# Editing an antibody Fv against an immunity protein 30 domain

The target was an immunity protein 30 domain-containing protein from Bacteroidota, or possibly one domain of it.

Target sequence: MDIETLVQRLNAINPNDESLYEVDAIIALLNNLDVHEAKKAIEPLLKIFERLDEGHYDGVLWSIIHGIEGLKEYEDDLIVSVNRCPNEYNLLMINRILNSGQRTFKSTDYLSLLQDLHRDNKLSPYLKGEIGDYIDRHS

Starting Fv: VH: QITLKESGPTLVKPTQTLTLTCTVSGFSLTKNGVHWIRQPPGKALEWLGVIWSLDVKYYNAAFMSRLTITKDNSKNQVVLTMNNMDPVDTATYYCARSSGLYYSVDYWGQGTLVTVSS VL: DIQMTQSPSSLSASVGDRVTITCKASQDNGSSLAWYQQKPGKAPKLLIYDATTRQTGVPDRFSGSGYGTDFTFTISSLQPEDIATYFCQQSYGSTWTFGQGTKLEIK

Predicted starting complex, target first:
């Protein structure tokens, strides 16, 4: 199955219903592709988090995190995703990069990015609380 | 306040089916996963499986042929069913809540000891 | 499945000592690792998640470190109430694995 078909399937997932569980099969199929082709799935995978209702916790969402991390070279797409639609999971991925000891990527300082988001009055109090916790852990 | 409580029989005969119920309070089964974990006396923790918010289940491969986890969101109950019990299945059985965003468990039931003997 | 090897299986230390427990995964887990404390007759308690983050209410003397396959749990100054068995737990895949545990005793 080619990457364009897999990307179409990823874009069709509603993470708030049972179609979310198709992601495990899609990630397994991505592992059979050439890595440069498989990396085309990073943005569609991140966009699943951008469609997820706040406060939904499901272990299959960790398959998305681990799938993106295993593809590598995801930092550009992750930063774009965070700036476009900060959410519980893409912010968690920023925290996980900081946990690994990586503080910057190109011109982006991750802690500064979190601090800018923490000052954004349009984010929910819940997200601002999570961001504050991440800032505290790495300051 | 978040609580989980295991209930069911404490004595089961070999070959019988064990059914344990986890009753939860202070969180929603439609938003959180619940795990079953057991511990034989004096031994390590063994993860049995999980049921997630949208009713999807993952099982430890060693038990999956005889293990079923189900739930009833309206009753705040998660049910473990384990067929063909054997004396080696004697253990304390725990249910535990998934820690929300993180892939760990943060609240545990007090556990129930199930003894399997003739 | 991911194998978790925990060392040592038991240890004895004095109040005030620095205690170190290690966990080794059979494959790369990133930071998907947790540490639990279990006192006799009680359910386990989460201490550390995501390899390095203390759960709310956990004293500062408890810390975790590591990434990938080698993880360390440290008690910086052992207290009498820290008598327990400590478990690591990996959560990289859809199924979980606990380490075999480390029994900690006070001399």
């Amino acid at each position: 199955m080619d990457i364009e078909t897999l990307v179409q399937r990823l874009n069709a997932i509603n993470p708030n219903d049972e179609s979310l569980y198709e992601v495990d099969a899609i990630i397994a199929l991505l592992n059979n592709l050439d890595v440069h082709e498989a990396k085309k799935a990073i943005e569609p995978l991140l966009k699943i988090f951008e469609r997820l209702d706040e406060g939904h916790y499901d272990g299959v969402l960790w398959s998305i995190i681990h799938g993106i991390e295993g593809l590598k070279e995801y930092e550009d797409d992750l930063i774009v995703s965070v700036n476009r639609c900060p959410n519980e999971y893409n912010l968690l991925m920023i925290n996980r990069i900081l946990n690994s000891g990586q503080r910057t990527f190109k011109s982006t300082d991750y802690l500064s990015l979190l601090q800018d988001l923490h000052r954004d009055n349009k984010l929910s109090p819940y997200l601002k609380g999570e961001i504050g916790d991440y800032i505290d852990r790495h300051s | 306040q978040i609580t989980l409580k295991e209930s069911g029989p404490t004595l089961v005969k070999p070959t019988q089916t064990l059914t344990l119920t986890c009753t939860v309070s202070g969180f929603s089964l439609t938003k959180n996963g619940v795990h079953w974990i057991r511990q034989p006396p004096g031994k390590a923790l063994e993860w049995l499986g999980v049921i997630w918010s949208l009713d999807v289940k993952y099982y430890n491969a060693a038990f999956m042929s005889r293990l079923t986890i189900t739930k009833d969101n309206s009753k705040n109950q998660v049910v473990l069913t384990m067929n063909n019990m054997d004396p080696v299945d004697t253990a304390t059985y725990y249910c535990a809540r998934s820690s929300g965003l993180y892939y760990s468990v943060d609240y545990w039931g007090q556990g129930t000891l199930v003894t399997v003997s003739s | 499945d991911i194998q978790m090897t925990q060392s040592p299986s038991s240890l004895s230390a004095s109040v005030g000592d620095r205690v170190t427990i290690t966990c080794k995964a059979s494959q790369d887990n990133g930071s998907s690792l947790a540490w639990y404390q279990q006192k006799p007759g009680k359910a386990p308690k989460l201490l550390i998640y995501d390899a390095t983050t203390r759960q709310t209410g956990v004293p500062d003397r408890f810390s975790g470190s590591g990434y990938g396959t080698d993880f360390t749990f440290t008690i910086s100054s052992l207290q009498p109430e820290d008598i327990a068995t400590y478990f690591c737990q990996q959560s990289y895949g859809s199924t979980w694995t606990f380490g075999q545990g480390t029994k900690l005793e006070i001399k």

The site spanned an acidic patch around Y21 and D58, a hydrophobic stretch including Y57, W62 and L92, and a polar, basic region with H66, R96, N99 and R137. Every structure here was computed, and every binding outcome was inferred from those models rather than measured. Numbering is sequential along each chain, and residues without a heavy-chain or light-chain label are the target's.

## Heavy-chain V56Y

Heavy-chain V56, in CDR-H2, rested against Y21. If tested, the tyrosine mutant should come out ahead of the starting design. The new ring also met Y21, perhaps covering it more fully, and the edit was kept.

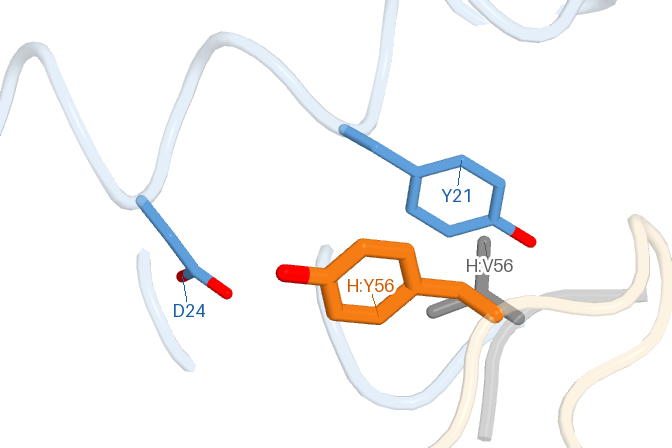
Heavy-chain V56Y beside Y21 and D24, with the old side chain gray, the new one orange and target residues blue. Dashes in these pictures mark polar contacts in a single prediction; the text follows the consensus of the predictions, so the two can differ.

## Heavy-chain K31L / light-chain S32F

Heavy-chain K31 grazed G55 and Y57, while light-chain S32 hydrogen-bonded to H66 and R96. In predicted binding, the advantage went to the best design so far by a wide margin.

Heavy-chain L31 made a backbone hydrogen bond with Y57. Light-chain F32 lay against W62 and R96 without serine's hydrogen bonds, and light-chain S31 lost its bond to R96. These polar losses may explain the result, though neither edit was tried alone. Both were dropped.

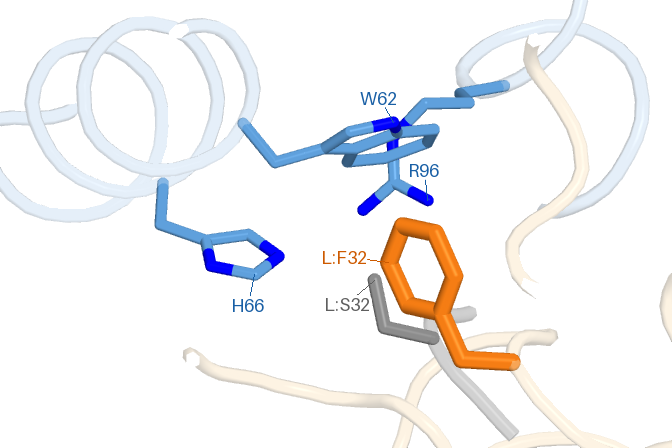
Light-chain S32F with W62, H66 and R96.

## Heavy-chain L54F/Y56L

Heavy-chain L54 touched D17 and Y21, and heavy-chain Y56 touched Y21. The Fv bearing both edits was predicted to engage the target more tightly than the best design so far.

Heavy-chain F54 kept leucine's contacts, including a backbone hydrogen bond to Y21, and also reached N16, E18 and H56. Heavy-chain L56 stayed on Y21. The ring's wider reach probably helped, but the gain belonged to the pair, and both were carried forward.

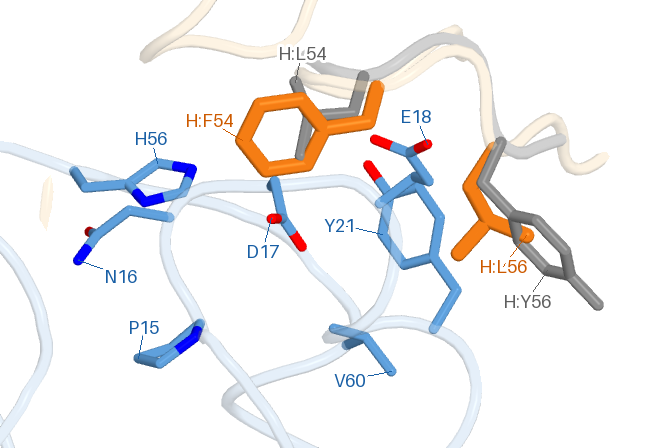
Heavy-chain L54F/Y56L with N16, D17, E18, Y21 and H56.

## Heavy-chain S53K / light-chain Y92T

Heavy-chain S53 hydrogen-bonded to Y21, H56 and D58, while light-chain Y92 leaned on H66 and bonded to it through the backbone. If tested, this mutant should come out about level with the best design so far.

Heavy-chain K53 lay along Y57 and D58, and light-chain T92 had no lasting contact. New hydrogen bonds elsewhere, including heavy-chain Y103 to H66, may have offset the losses. Neither edit was kept.

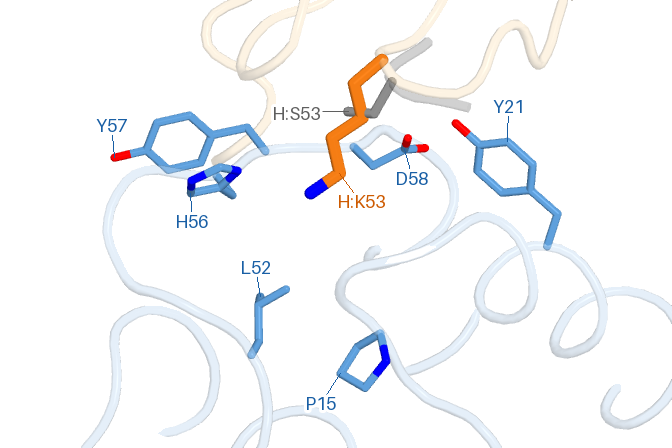
Heavy-chain S53K with Y21, H56, Y57 and D58.

## Heavy-chain F54D/L56K

Heavy-chain F54 covered N16, D17, E18, Y21 and H56, and heavy-chain L56 met Y21. Between this mutant and the best design so far, computed binding strongly favored the latter.

Both new residues touched Y21, but the ring's other contacts vanished and heavy-chain D54 sat near the similarly charged D58. Lost packing and repulsion probably contributed. The pair was discarded.

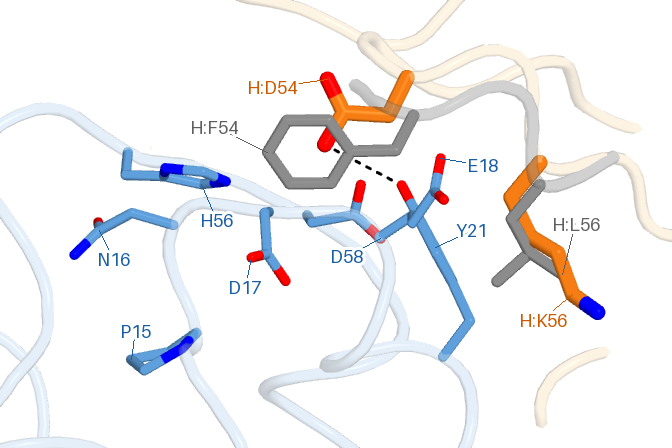
Heavy-chain F54D/L56K with E18, Y21 and D58.

## Heavy-chain F54D / light-chain T53K

Heavy-chain F54 lay across the patch around Y21, while light-chain T53 touched and hydrogen-bonded to R137. The Fv bearing these edits was expected to bind far less tightly than the best design so far.

It could not be placed reliably on the target, so its contacts were unknown. In the earlier pose, each edit would bring a charge near one of the same sign, a possible cause. Neither was retained.

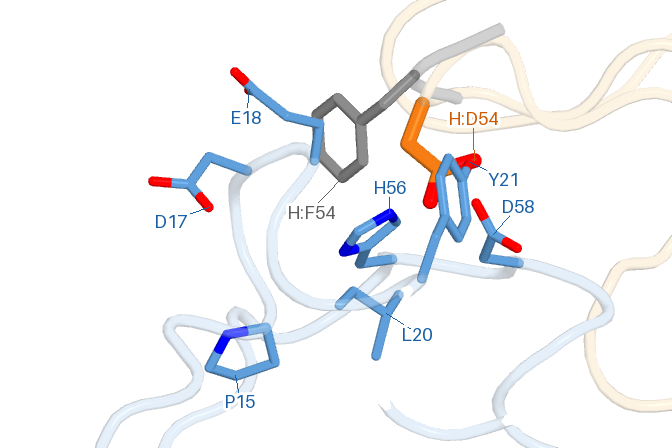
Heavy-chain F54D laid onto the earlier design's pose, with D17, E18, Y21 and D58.

## Heavy-chain L101Y

Heavy-chain L101, in CDR-H3, nestled among Y57, E88, Y89 and L92, its backbone bonded to W62. If tested, the tyrosine mutant should fall behind the best design so far.

Tyrosine gained a hydrogen bond to E130 but lost contact with Y89. A branched aliphatic side chain may fit here better than a long, flat one, and leucine stayed.

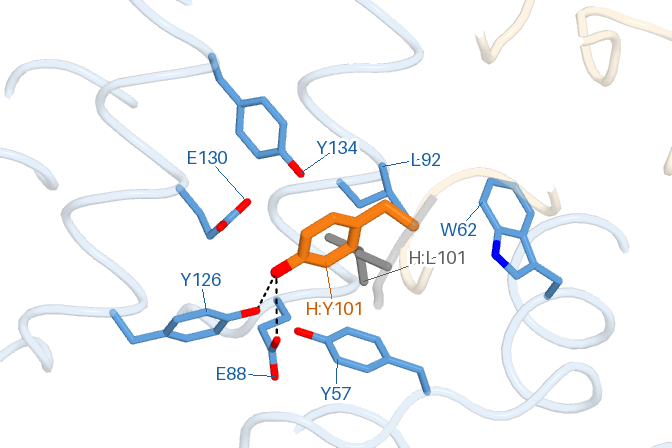
Heavy-chain L101Y with Y57, E88, L92 and E130.

## Heavy-chain S53P/D55G

Heavy-chain S53 hydrogen-bonded to Y21, H56 and D58, whereas heavy-chain D55 only brushed Y21. Against the best design so far, the predicted binding advantage went to the mutant.

Proline rested on D58 without serine's hydrogen bonds, and glycine still hardly met Y21. Elsewhere, light-chain S32 regained bonds to H66 and R96. The local contacts did not explain the gain; the pair may have favored a suitable loop turn or removed unwelcome negative charge near the acidic patch. Both edits were kept.

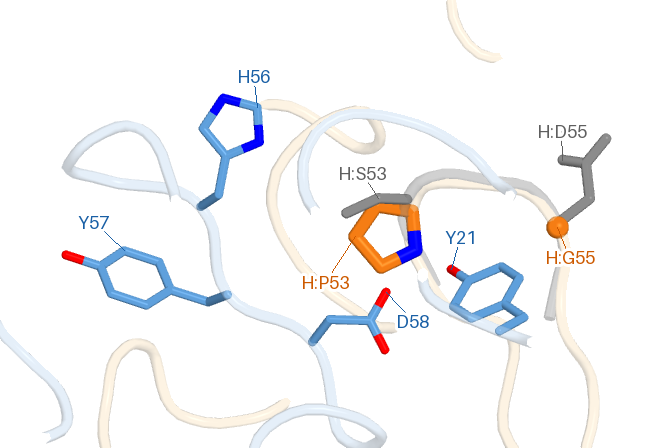
Heavy-chain S53P/D55G with Y21, H56, Y57 and D58.

## Light-chain S31Q

Light-chain S31, in CDR-L1, hydrogen-bonded to R96. The Fv bearing glutamine was modelled as engaging the target more tightly than the best design so far.

Glutamine lay along R96 and hydrogen-bonded to its backbone and to N99, although light-chain D50 lost its own bond to N99. The longer side chain probably added packing while bringing its amide within reach of both partners. The edit was carried forward.

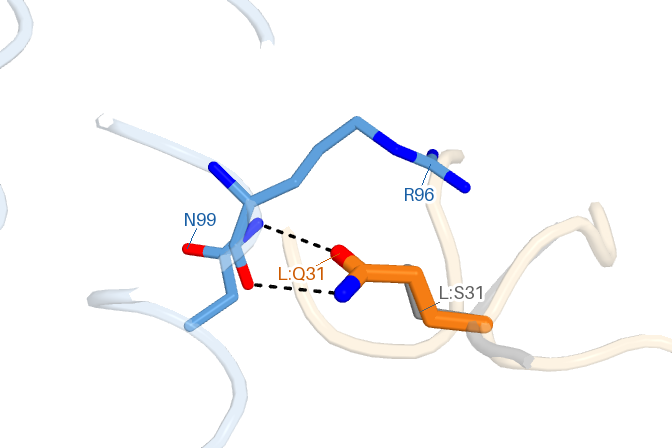
Light-chain S31Q with R96 and N99.

## Heavy-chain F54V/Y102F

Heavy-chain F54 covered N16, D17, E18 and Y21, while heavy-chain Y102 touched L92 and hydrogen-bonded to Y134. If tested, this mutant should trail the best design so far.

Valine reached only Y21, and heavy-chain F102, lacking a hydroxyl, kept L92 but lost the Y134 bond. Either loss could have mattered, and both edits were dropped.

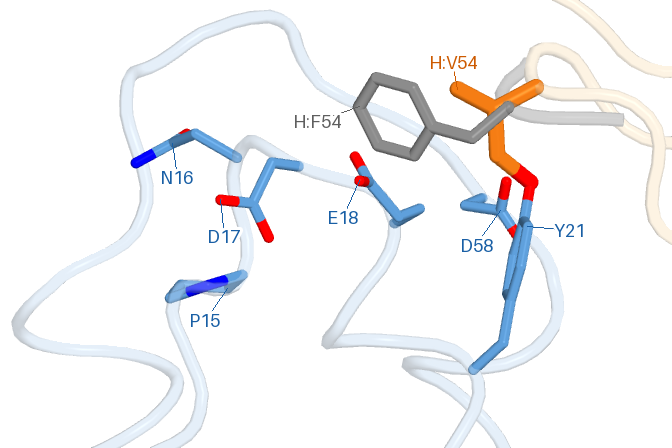
Heavy-chain F54V with N16, D17, E18 and Y21.

## Heavy-chain F54D

This time heavy-chain F54, lying over N16, D17, E18 and Y21, was changed alone. In computed binding, the best design so far held the advantage.

Aspartate kept E18 and Y21 but lost N16 and D17, and again sat close to D58. The edit was thus unfavorable by itself, probably through reduced coverage and charge repulsion. Phenylalanine stayed.

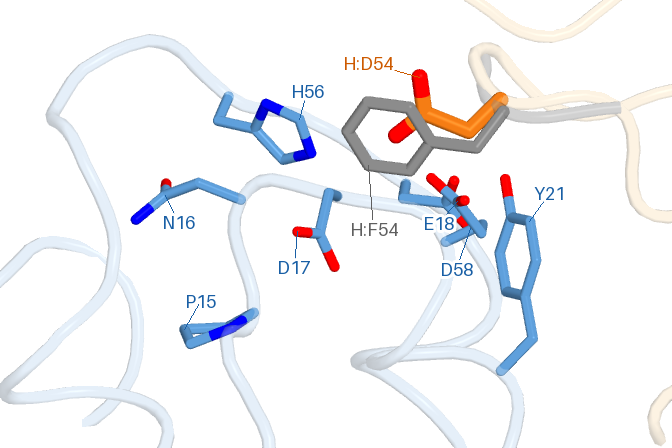
Heavy-chain F54D with N16, D17, E18, Y21 and D58.

## Light-chain D50Y

Light-chain D50, in CDR-L2, formed a salt bridge with R96. The Fv bearing tyrosine was predicted to hold the target far less tightly than the best design so far.

Tyrosine touched W62, L92 and R96 and hydrogen-bonded to R96, but the salt bridge was gone and light-chain Q31 lost its hold on that arginine. Added packing apparently could not replace the charge pairing, and the edit was discarded.

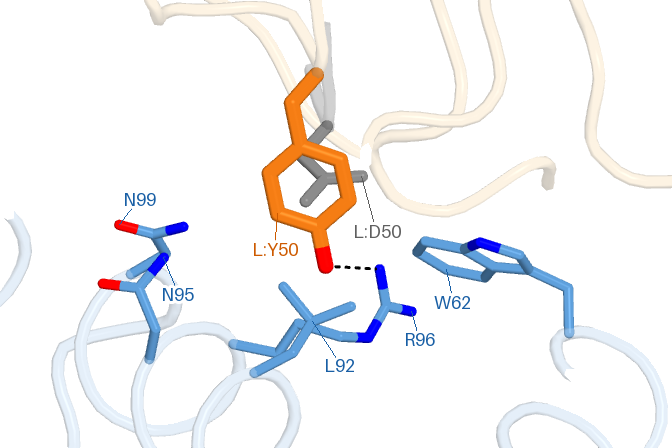
Light-chain D50Y with W62, L92 and R96.

## Heavy-chain F54D/L101K

Heavy-chain F54 covered N16, D17, E18 and Y21, and heavy-chain L101 sat among Y57, E88, Y89 and L92. If tested, the mutant should come out behind the best design so far.

Aspartate lay near the negative E18 and D58. Lysine formed a salt bridge with E130 and a hydrogen bond to Y126, but left E88, Y89 and L92. Since heavy-chain F54D alone also fell behind, lysine's own effect was unclear. Neither edit was kept.

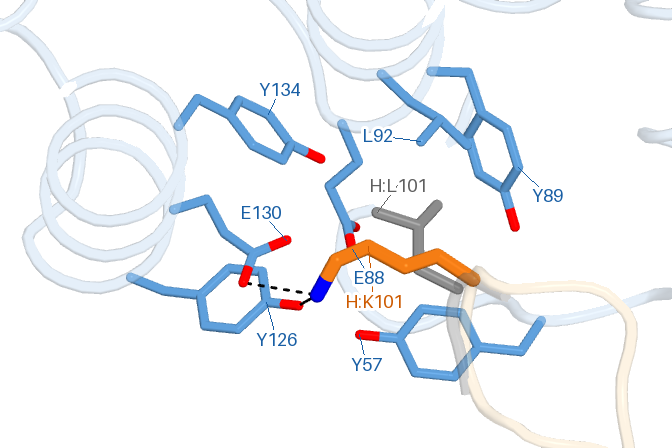
Heavy-chain L101K with Y57, L92, Y126 and E130.

## Light-chain T53K

Light-chain T53 rested against R137. Set against this mutant, the best design so far had a large advantage in predicted binding.

Lysine still touched R137 and added a hydrogen bond to N99, so the contacts alone did not explain the drop. Positive charge beside R137 was a plausible cause, and may also have hurt the earlier pairing with heavy-chain F54D. Threonine stayed.

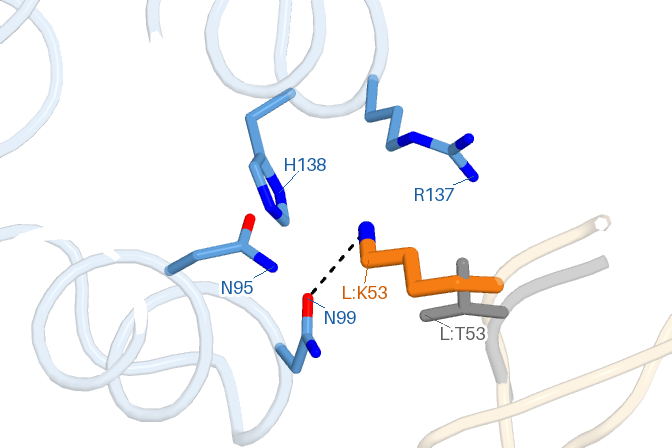
Light-chain T53K with N99 and R137.

## The final design

The best design overall combined heavy-chain S53P/L54F/D55G/V56L with light-chain S31Q. It was predicted to bind far better than the starting Fv, and its interface was modelled with confidence.

Final Fv: VH: QITLKESGPTLVKPTQTLTLTCTVSGFSLTKNGVHWIRQPPGKALEWLGVIWPFGLKYYNAAFMSRLTITKDNSKNQVVLTMNNMDPVDTATYYCARSSGLYYSVDYWGQGTLVTVSS VL: DIQMTQSPSSLSASVGDRVTITCKASQDNGQSLAWYQQKPGKAPKLLIYDATTRQTGVPDRFSGSGYGTDFTFTISSLQPEDIATYFCQQSYGSTWTFGQGTKLEIK

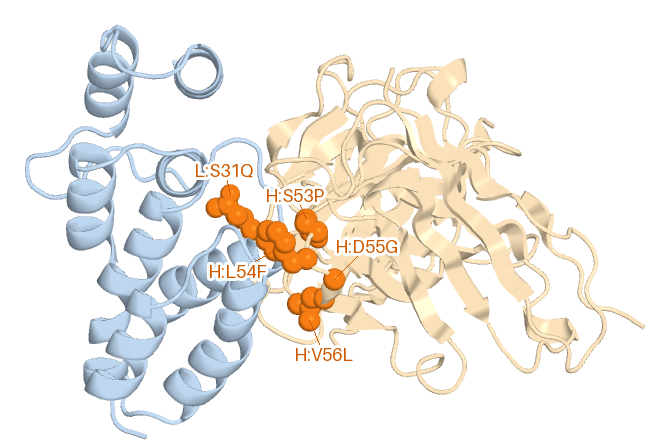
The final complex, with the target pale blue, the Fv pale orange and side chains that differ from the start as orange spheres.

## What this target wants from a binder

At the acidic patch, the predictions favored an uncharged, largely hydrophobic CDR-H2: a broad ring at heavy-chain 54, leucine at heavy-chain 56 against Y21, and heavy-chain P53 and G55 as a pair. In the hydrophobic stretch, they preferred leucine to tyrosine at heavy-chain 101, with weaker evidence for keeping the hydroxyl of heavy-chain Y102. Heavy-chain W52, Y58 and Y103 also carried the interface but were never varied.

In the basic region, the predictions favored an acid at light-chain 50 for R96, a long neutral amide at light-chain 31, and small polar residues at light-chain 53 and, less certainly, light-chain 32. They argued against aspartate at heavy-chain 54, lysine at light-chain 53, and trading polar bonds to R96 for aromatic bulk.